User: The target is the tRNA threonylcarbamoyladenosine biosynthesis protein TsaE from Puniceibacterium.

Target sequence: MAQGHECAADREDGSLSVACKTLAETAILAEVIAEVLTPGDVILLDGALAAGKTTFVTLMCQALGCEDQPSSPTYAISNIYTCPGFEVFHIDAYRLSGVREFYNLGIEEFFPEAVALIEWGERVREAFPDHLQTSITFQDPESEARVYTFNAEGSRWETGITDLARRLSKKGLTK

Starting minibinder: SPERAEAEYAERVLREAAKRKSIEQAQKLWKDDVRAIIRQGREPLVYIPIVRRVVDEAKRRLAQ

Here is the predicted structure of the unmutated complex.
């Protein structure tokens, strides 16, 4: 029982899983991701309500040095944070009916020079052929530990996941 | 009156768009206003389409 979630997919399929037992471990994971983020990057974050999507965004923004205190977008759909070198668009796609309604907003036009962190990203996945898919799950029903599963979509993150795995190994977070 | 606020916003954006003399300037208006809508907490599903329609028309005029 102490084994918990192992990465179900091996590294050859582009999948990477990281178990974080504490907020401090989640902060290290967020820091590693922040180290590789660059303008044009899109991360889709999916998971059950209260799985920790907004907390993870907050930790990534803190690691990026953003000036703002992130919070869950309410009905606003998007928040914008000022960070060194670029803006972060923090989007909650829960209210969007799908990719068509997202395109009607046109805010993806900002993304080539920004980083987009999109909660409930499955609703708009078709808009972003090149993204890092992040699923946040509980390690088991009674655990507060989270498993963060990353999948590459597109060429940017096929290489990016390998880089993430290398950086996480140096921090002692991979299994 | 939400309709009045929307109409007043649309009229202001129309006036600002009429001042733009290049597609680059119109694009800057678009980006500045979208950021402002988001930062000020205006409803994006209502206000961003207003800016989009106004700016797209200005770009069409400037492309002639």

Reply: All structures and binding effects discussed here are computed, not measured.

User: How does the binder replacement R52K compare with the starting design, our reference, in affinity?

Reply: It is predicted to match the reference closely. R52, on the binder's third helix, only grazes the target's Y103 to G106 and E109, and lysine just brushes N104. The charge stays, and there seems little contact to lose in this pose. The reference is unchanged.

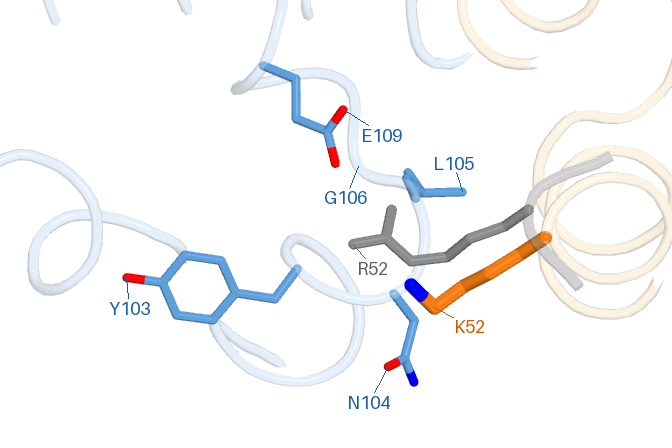
R52K beside target Y103 to G106 and E109, with the old side chain gray, the new one orange and target residues blue. Dashes in these pictures mark polar contacts in a single prediction; some don't hold up in repeat predictions, and the text doesn't count them.

User: True or false: R39G changes binding very little.

Reply: False; predicted binding deteriorates. From the second helix, R39 rests on the target's I80 and forms a salt bridge with E87. Glycine does neither, and binder I38 also loses contact with target N79. Glycine's flexibility may weaken the helix too. We keep R39.

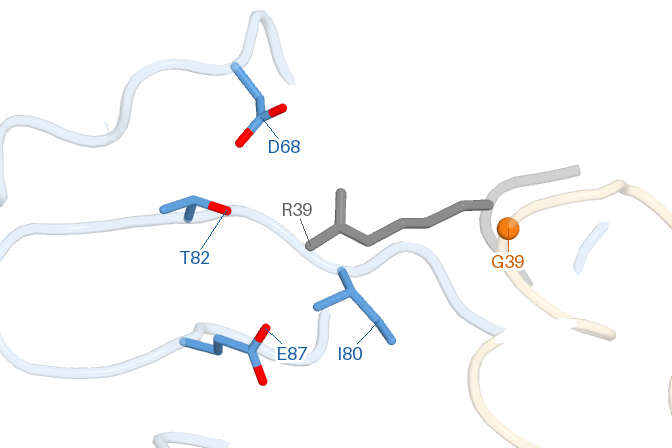
R39G with target D68, I80, T82 and E87.

User: Can I order Q27N without worrying about losing binding?

Reply: Yes, binding is expected to hold steady. Q27, on the second helix, only skims the target's E109, and the shorter asparagine makes no lasting contact. That touch appears dispensable, but with nothing gained, Q27 stays.

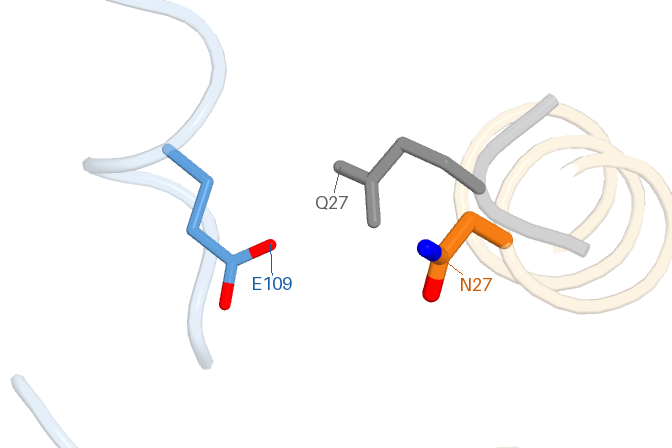
Q27N near target E109.

User: How does R35N compare with the reference?

Reply: It falls far short in the predictions. R35, on the second helix, lies against the target's I80 and F110 and pairs with the negative E87. Asparagine has neither the reach nor the charge, which may be why the variant finds no reliable placement. R35 is retained.

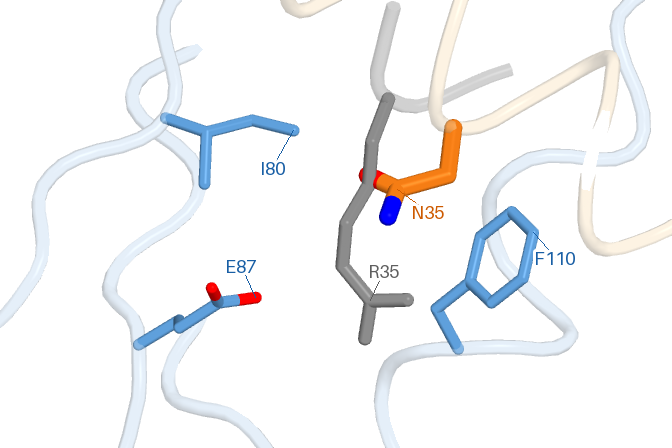
R35N with target I80, E87 and F110.

User: True or false: W30N has little effect on binding.

Reply: False; modelled binding deteriorates sharply. The second helix's W30 covers the target's G106 and E109 and hydrogen-bonds to E109. With asparagine, the complex becomes uncertain. A glycine leaves backbone exposed for a flat ring to lie on, and a small amide probably cannot substitute. W30 stays.

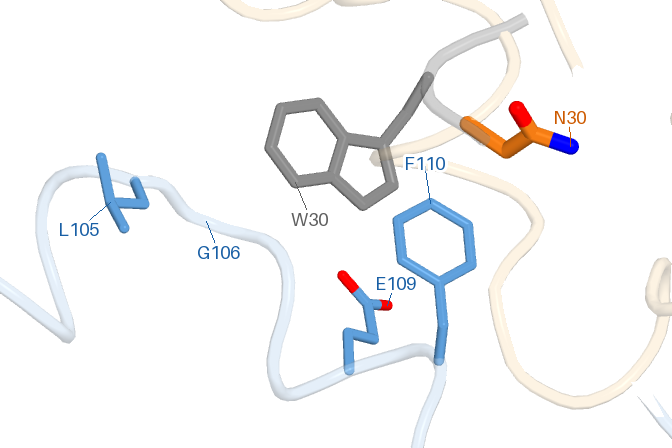
W30N with target L105, G106, E109 and F110.

User: Can I order I38N with L45R without losing binding?

Reply: Yes, binding is predicted to improve, and the pose shifts. On the second helix, I38 lies along the target's S78 to I80, whereas N38 meets the loop residues Y75 and A76. On the third, L45 touches target I77, E101 and L105. R45 keeps I77, forms a salt bridge with E101, and lies against R95, hydrogen-bonding to its backbone despite their like charges.

Binder W30 gives up its G106 contact and E109 hydrogen bond for target F89 and I107, while target F110 loses binder V34 and gains Q27. Neither replacement can take the credit alone. The pair becomes the reference.

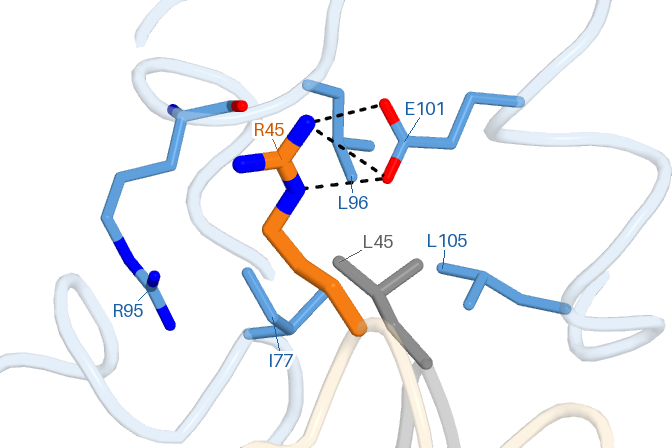
L45R with target I77, R95, L96, E101 and L105.

User: How does Q27Y with K59E compare in affinity?

Reply: Its predicted affinity is far lower. Q27 now leans on the target's F110, and K59, on the third helix, forms a salt bridge with E109. The variant has no dependable pose. Tyrosine may crowd the interface, or glutamate may repel E109; the effects cannot be separated. Neither is kept.

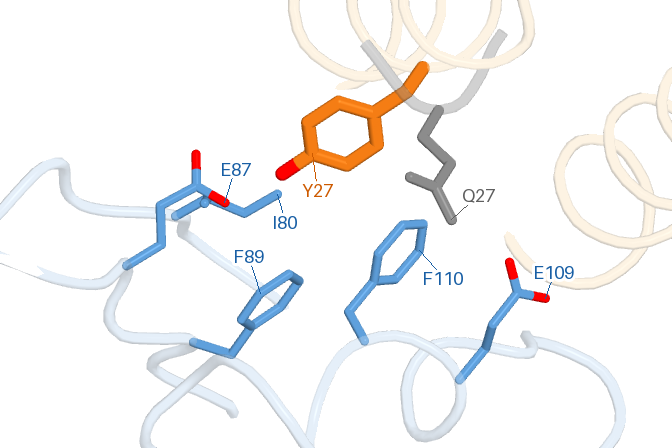
Q27Y laid onto the reference pose, with target I80, E87, F89, E109 and F110.

User: True or false: on the current reference, R52K changes binding very little.

Reply: False; computed binding improves. Here R52 touches the target's G106 and hydrogen-bonds to the backbone of Y103. Lysine loses that bond but settles along N104, L105 and G106, and binder W30 gains a hydrogen bond to the backbone of target L105. The slimmer side chain may fit better now that the shifted pose brings this position into play, which would explain why the same replacement was neutral earlier. K52 joins the reference.

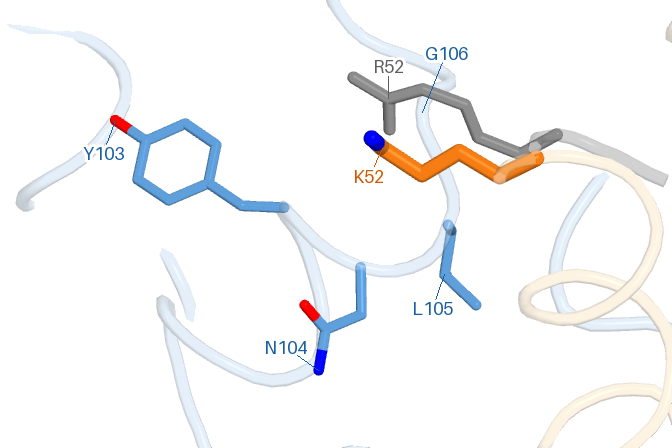
R52K with target Y103, N104, L105 and G106.

User: Can I order I48L with K59D without losing binding?

Reply: No, a steep drop is predicted. I48, on the third helix, sits against the target's L105, and K59 pairs with E109. The variant cannot be placed with confidence. Leucine branches differently and aspartate reverses the charge, so either could be responsible. The reference stands.

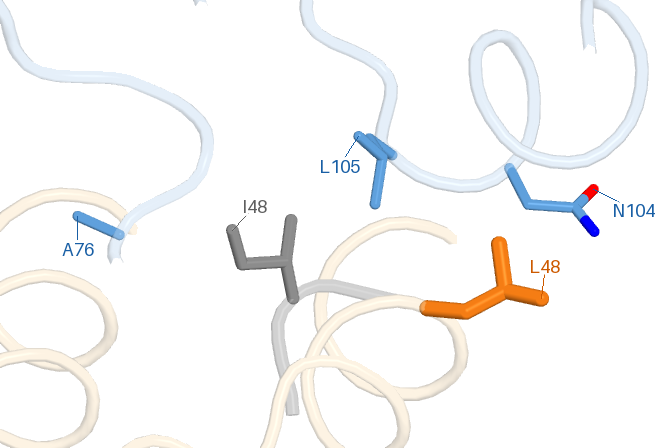
I48L laid onto the reference pose, with target A76, N104 and L105.

User: How does E43S with P49L measure up?

Reply: It is predicted to fall well below the reference. E43, in the loop between the second and third helices, forms a salt bridge with the target's R95, while P49, early in the third helix, contacts L105. Serine removes the charge, and leucine adds bulk and backbone freedom. Either might explain why no clear binding mode emerges. Both are dropped.

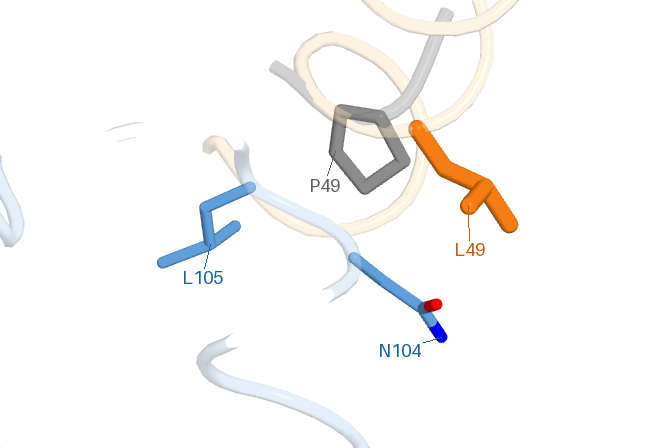
P49L laid onto the reference pose, with target N104 and L105.

User: True or false: W30F makes little difference to binding.

Reply: False; binding improves in the model. W30 contacts the target's F89, G106, I107 and F110 and hydrogen-bonds to the backbone of L105. Phenylalanine keeps only G106 and F110. Meanwhile binder V34 gains target I80, and binder R45 lies against L96 and E101, though without its salt bridge. Binder Q27 loses a hydrogen bond to target E109, and K52 leaves N104.

The smaller ring may let its neighbours seat better, but these mixed changes do not fully explain the gain. F30 enters the reference.

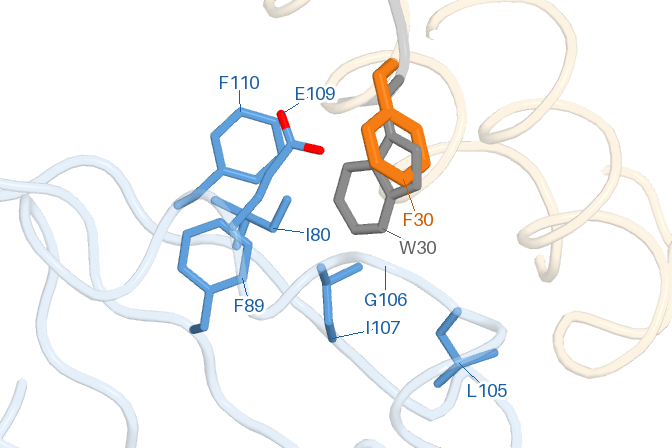
W30F with target I80, F89, L105, G106, I107, E109 and F110.

User: Can I order P49E with K59Q without losing binding?

Reply: No, binding is expected to fall heavily. P49 nestles against the target's N104 and L105, and K59 still pairs with E109. The variant's position on the target is unresolved. Glutamate puts a charge beside a leucine, and glutamine cannot form the salt bridge, but neither is tested alone. We keep the reference.

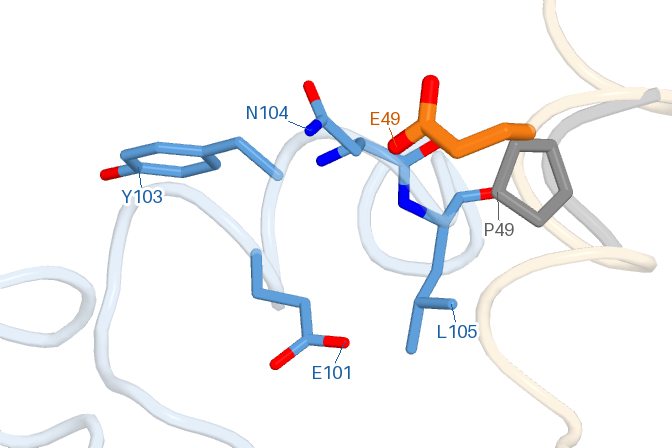
P49E laid onto the reference pose, with target E101, Y103, N104 and L105.

User: How does R45H compare in affinity?

Reply: It falls far short in the predictions. R45 stretches across the target's I77, R95, L96 and E101. Histidine keeps I77, R95 and the backbone hydrogen bond, and adds hydrogen bonds to R95 and E101. However, it loses the close packing with L96 and E101, and binder P49 leaves target N104. Arginine's length and charge seem to matter more than extra hydrogen bonds, so R45 stays.

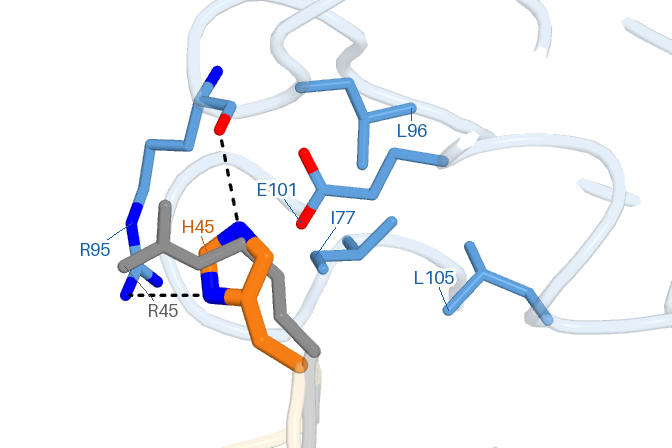
R45H with target I77, R95, L96, E101 and L105.

User: True or false: E43A with D56A changes binding very little.

Reply: False; predicted binding deteriorates greatly. D56, on the third helix, sits near the target's like-charged E109, so alanine could relieve repulsion there. But E43A removes the salt bridge to target R95, and the variant yields no trustworthy pose. That lost bridge is a plausible cause, though D56A's own effect is unknown. Neither carries forward.

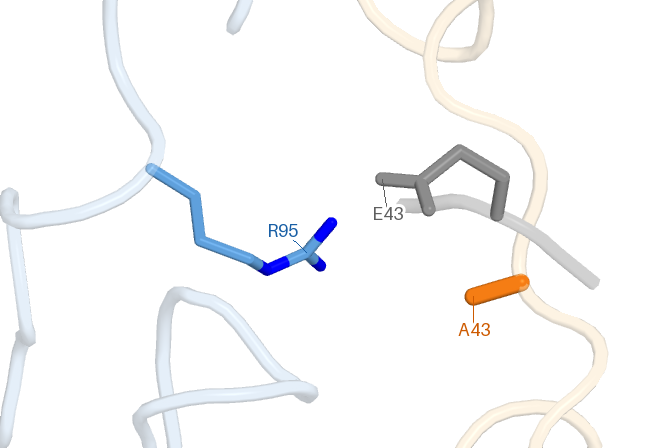
E43A laid onto the reference pose, with target R95.

User: Can I order N38L without worrying about binding?

Reply: No, a large loss is predicted. N38 meets the target's Y75 and A76, whereas leucine goes to S78 and I80, as the original isoleucine did, and the pose shifts. Target F110 loses binder Q27 and F30 but gains V34. Binder F30 picks up target E109, and K31 trades I80 for a salt bridge with E113. A hydrophobic side chain here seems to draw the binder into a less favorable arrangement. N38 stays.

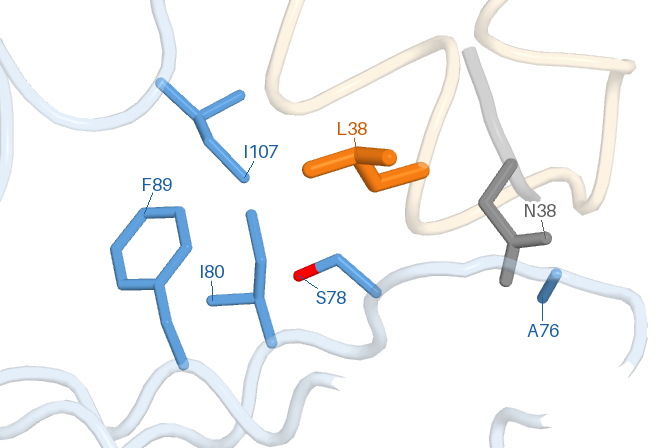
N38L with the reference binder laid onto the new pose, showing target A76, S78, I80, F89 and I107.

User: How does F30M compare with the reference?

Reply: Its modelled affinity is much weaker. F30 lies against the target's G106 and F110, and with methionine the binder has no convincing placement. Methionine is hydrophobic but flexible and ringless. Together with W30N, this suggests the site wants an aromatic face. F30 is retained.

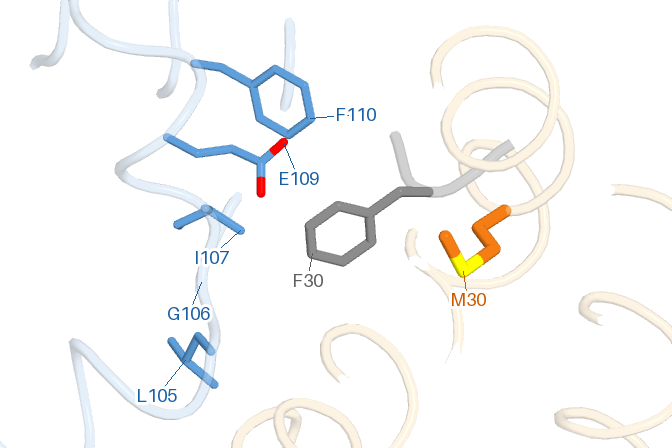
F30M laid onto the reference pose, with target L105, G106, I107, E109 and F110.

User: True or false: I48V with K59N leaves binding much the same.

Reply: False; computed binding deteriorates severely. Valine shortens the side chain touching the target's L105, and asparagine removes the charge paired with E109. The resulting complex is too uncertain to read, and either loss could matter. The reference holds.

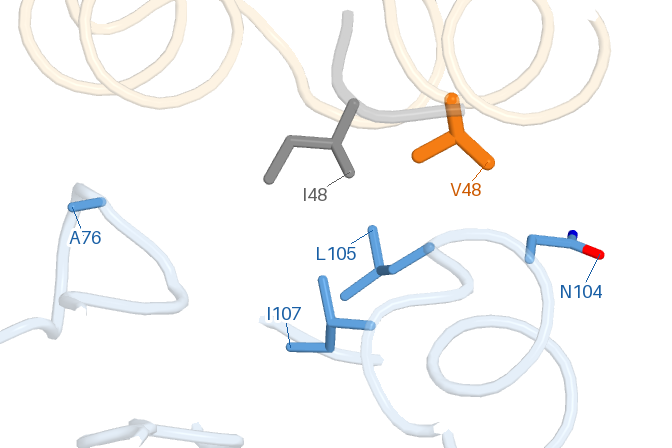
I48V laid onto the reference pose, with target A76, N104, L105 and I107.

User: Can I order E43L without losing binding?

Reply: No, binding is predicted to drop sharply. Leucine cannot form the loop's salt bridge with the target's R95, and no well-defined pose remains. This single replacement supports the inference that glutamate's charge matters, consistent with the paired serine and alanine variants. E43 stays.

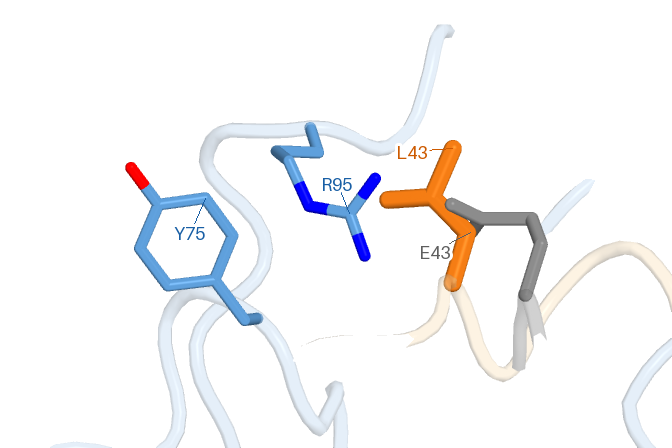
E43L laid onto the reference pose, with target Y75 and R95.

User: Which design comes out best overall?

Reply: The one carrying W30F, I38N, L45R and R52K. It is predicted to bind far better than the start, with a confidently modelled interface.

Final sequence: SPERAEAEYAERVLREAAKRKSIEQAQKLFKDDVRAINRQGREPRVYIPIVKRVVDEAKRRLAQ

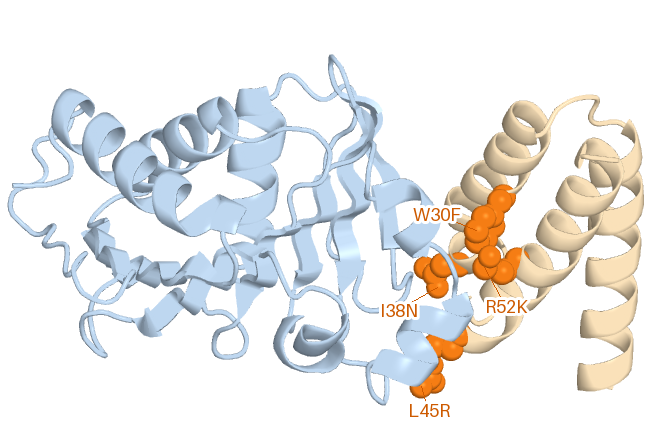
The whole final complex, with the target pale blue, the binder pale orange and side chains that differ from the start as orange spheres.

User: What does this target want from a binder?

Reply: The predictions favor an aromatic ring at binder position 30 against the target's G106 and F110, with phenylalanine ahead of tryptophan. They favor a small polar asparagine at 38 beside target Y75 and A76, together with a long arginine at 45 spanning I77, R95, L96 and E101.

Complementary charges surround these contacts. Binder E43 pairs with target R95, K31 and R35 with E87, and K52 and K59 with E109. Lysine beats arginine at 52 only after the pose shifts. Binder I48 and P49 cover target L105. Keeping those two and K59 is prudent, although every replacement of them comes paired with another.

The predictions disfavor a non-aromatic residue at 30, leucine at 38, histidine at 45 and removing the charge at 43, as well as trimming R35 or R39 in the starting pose.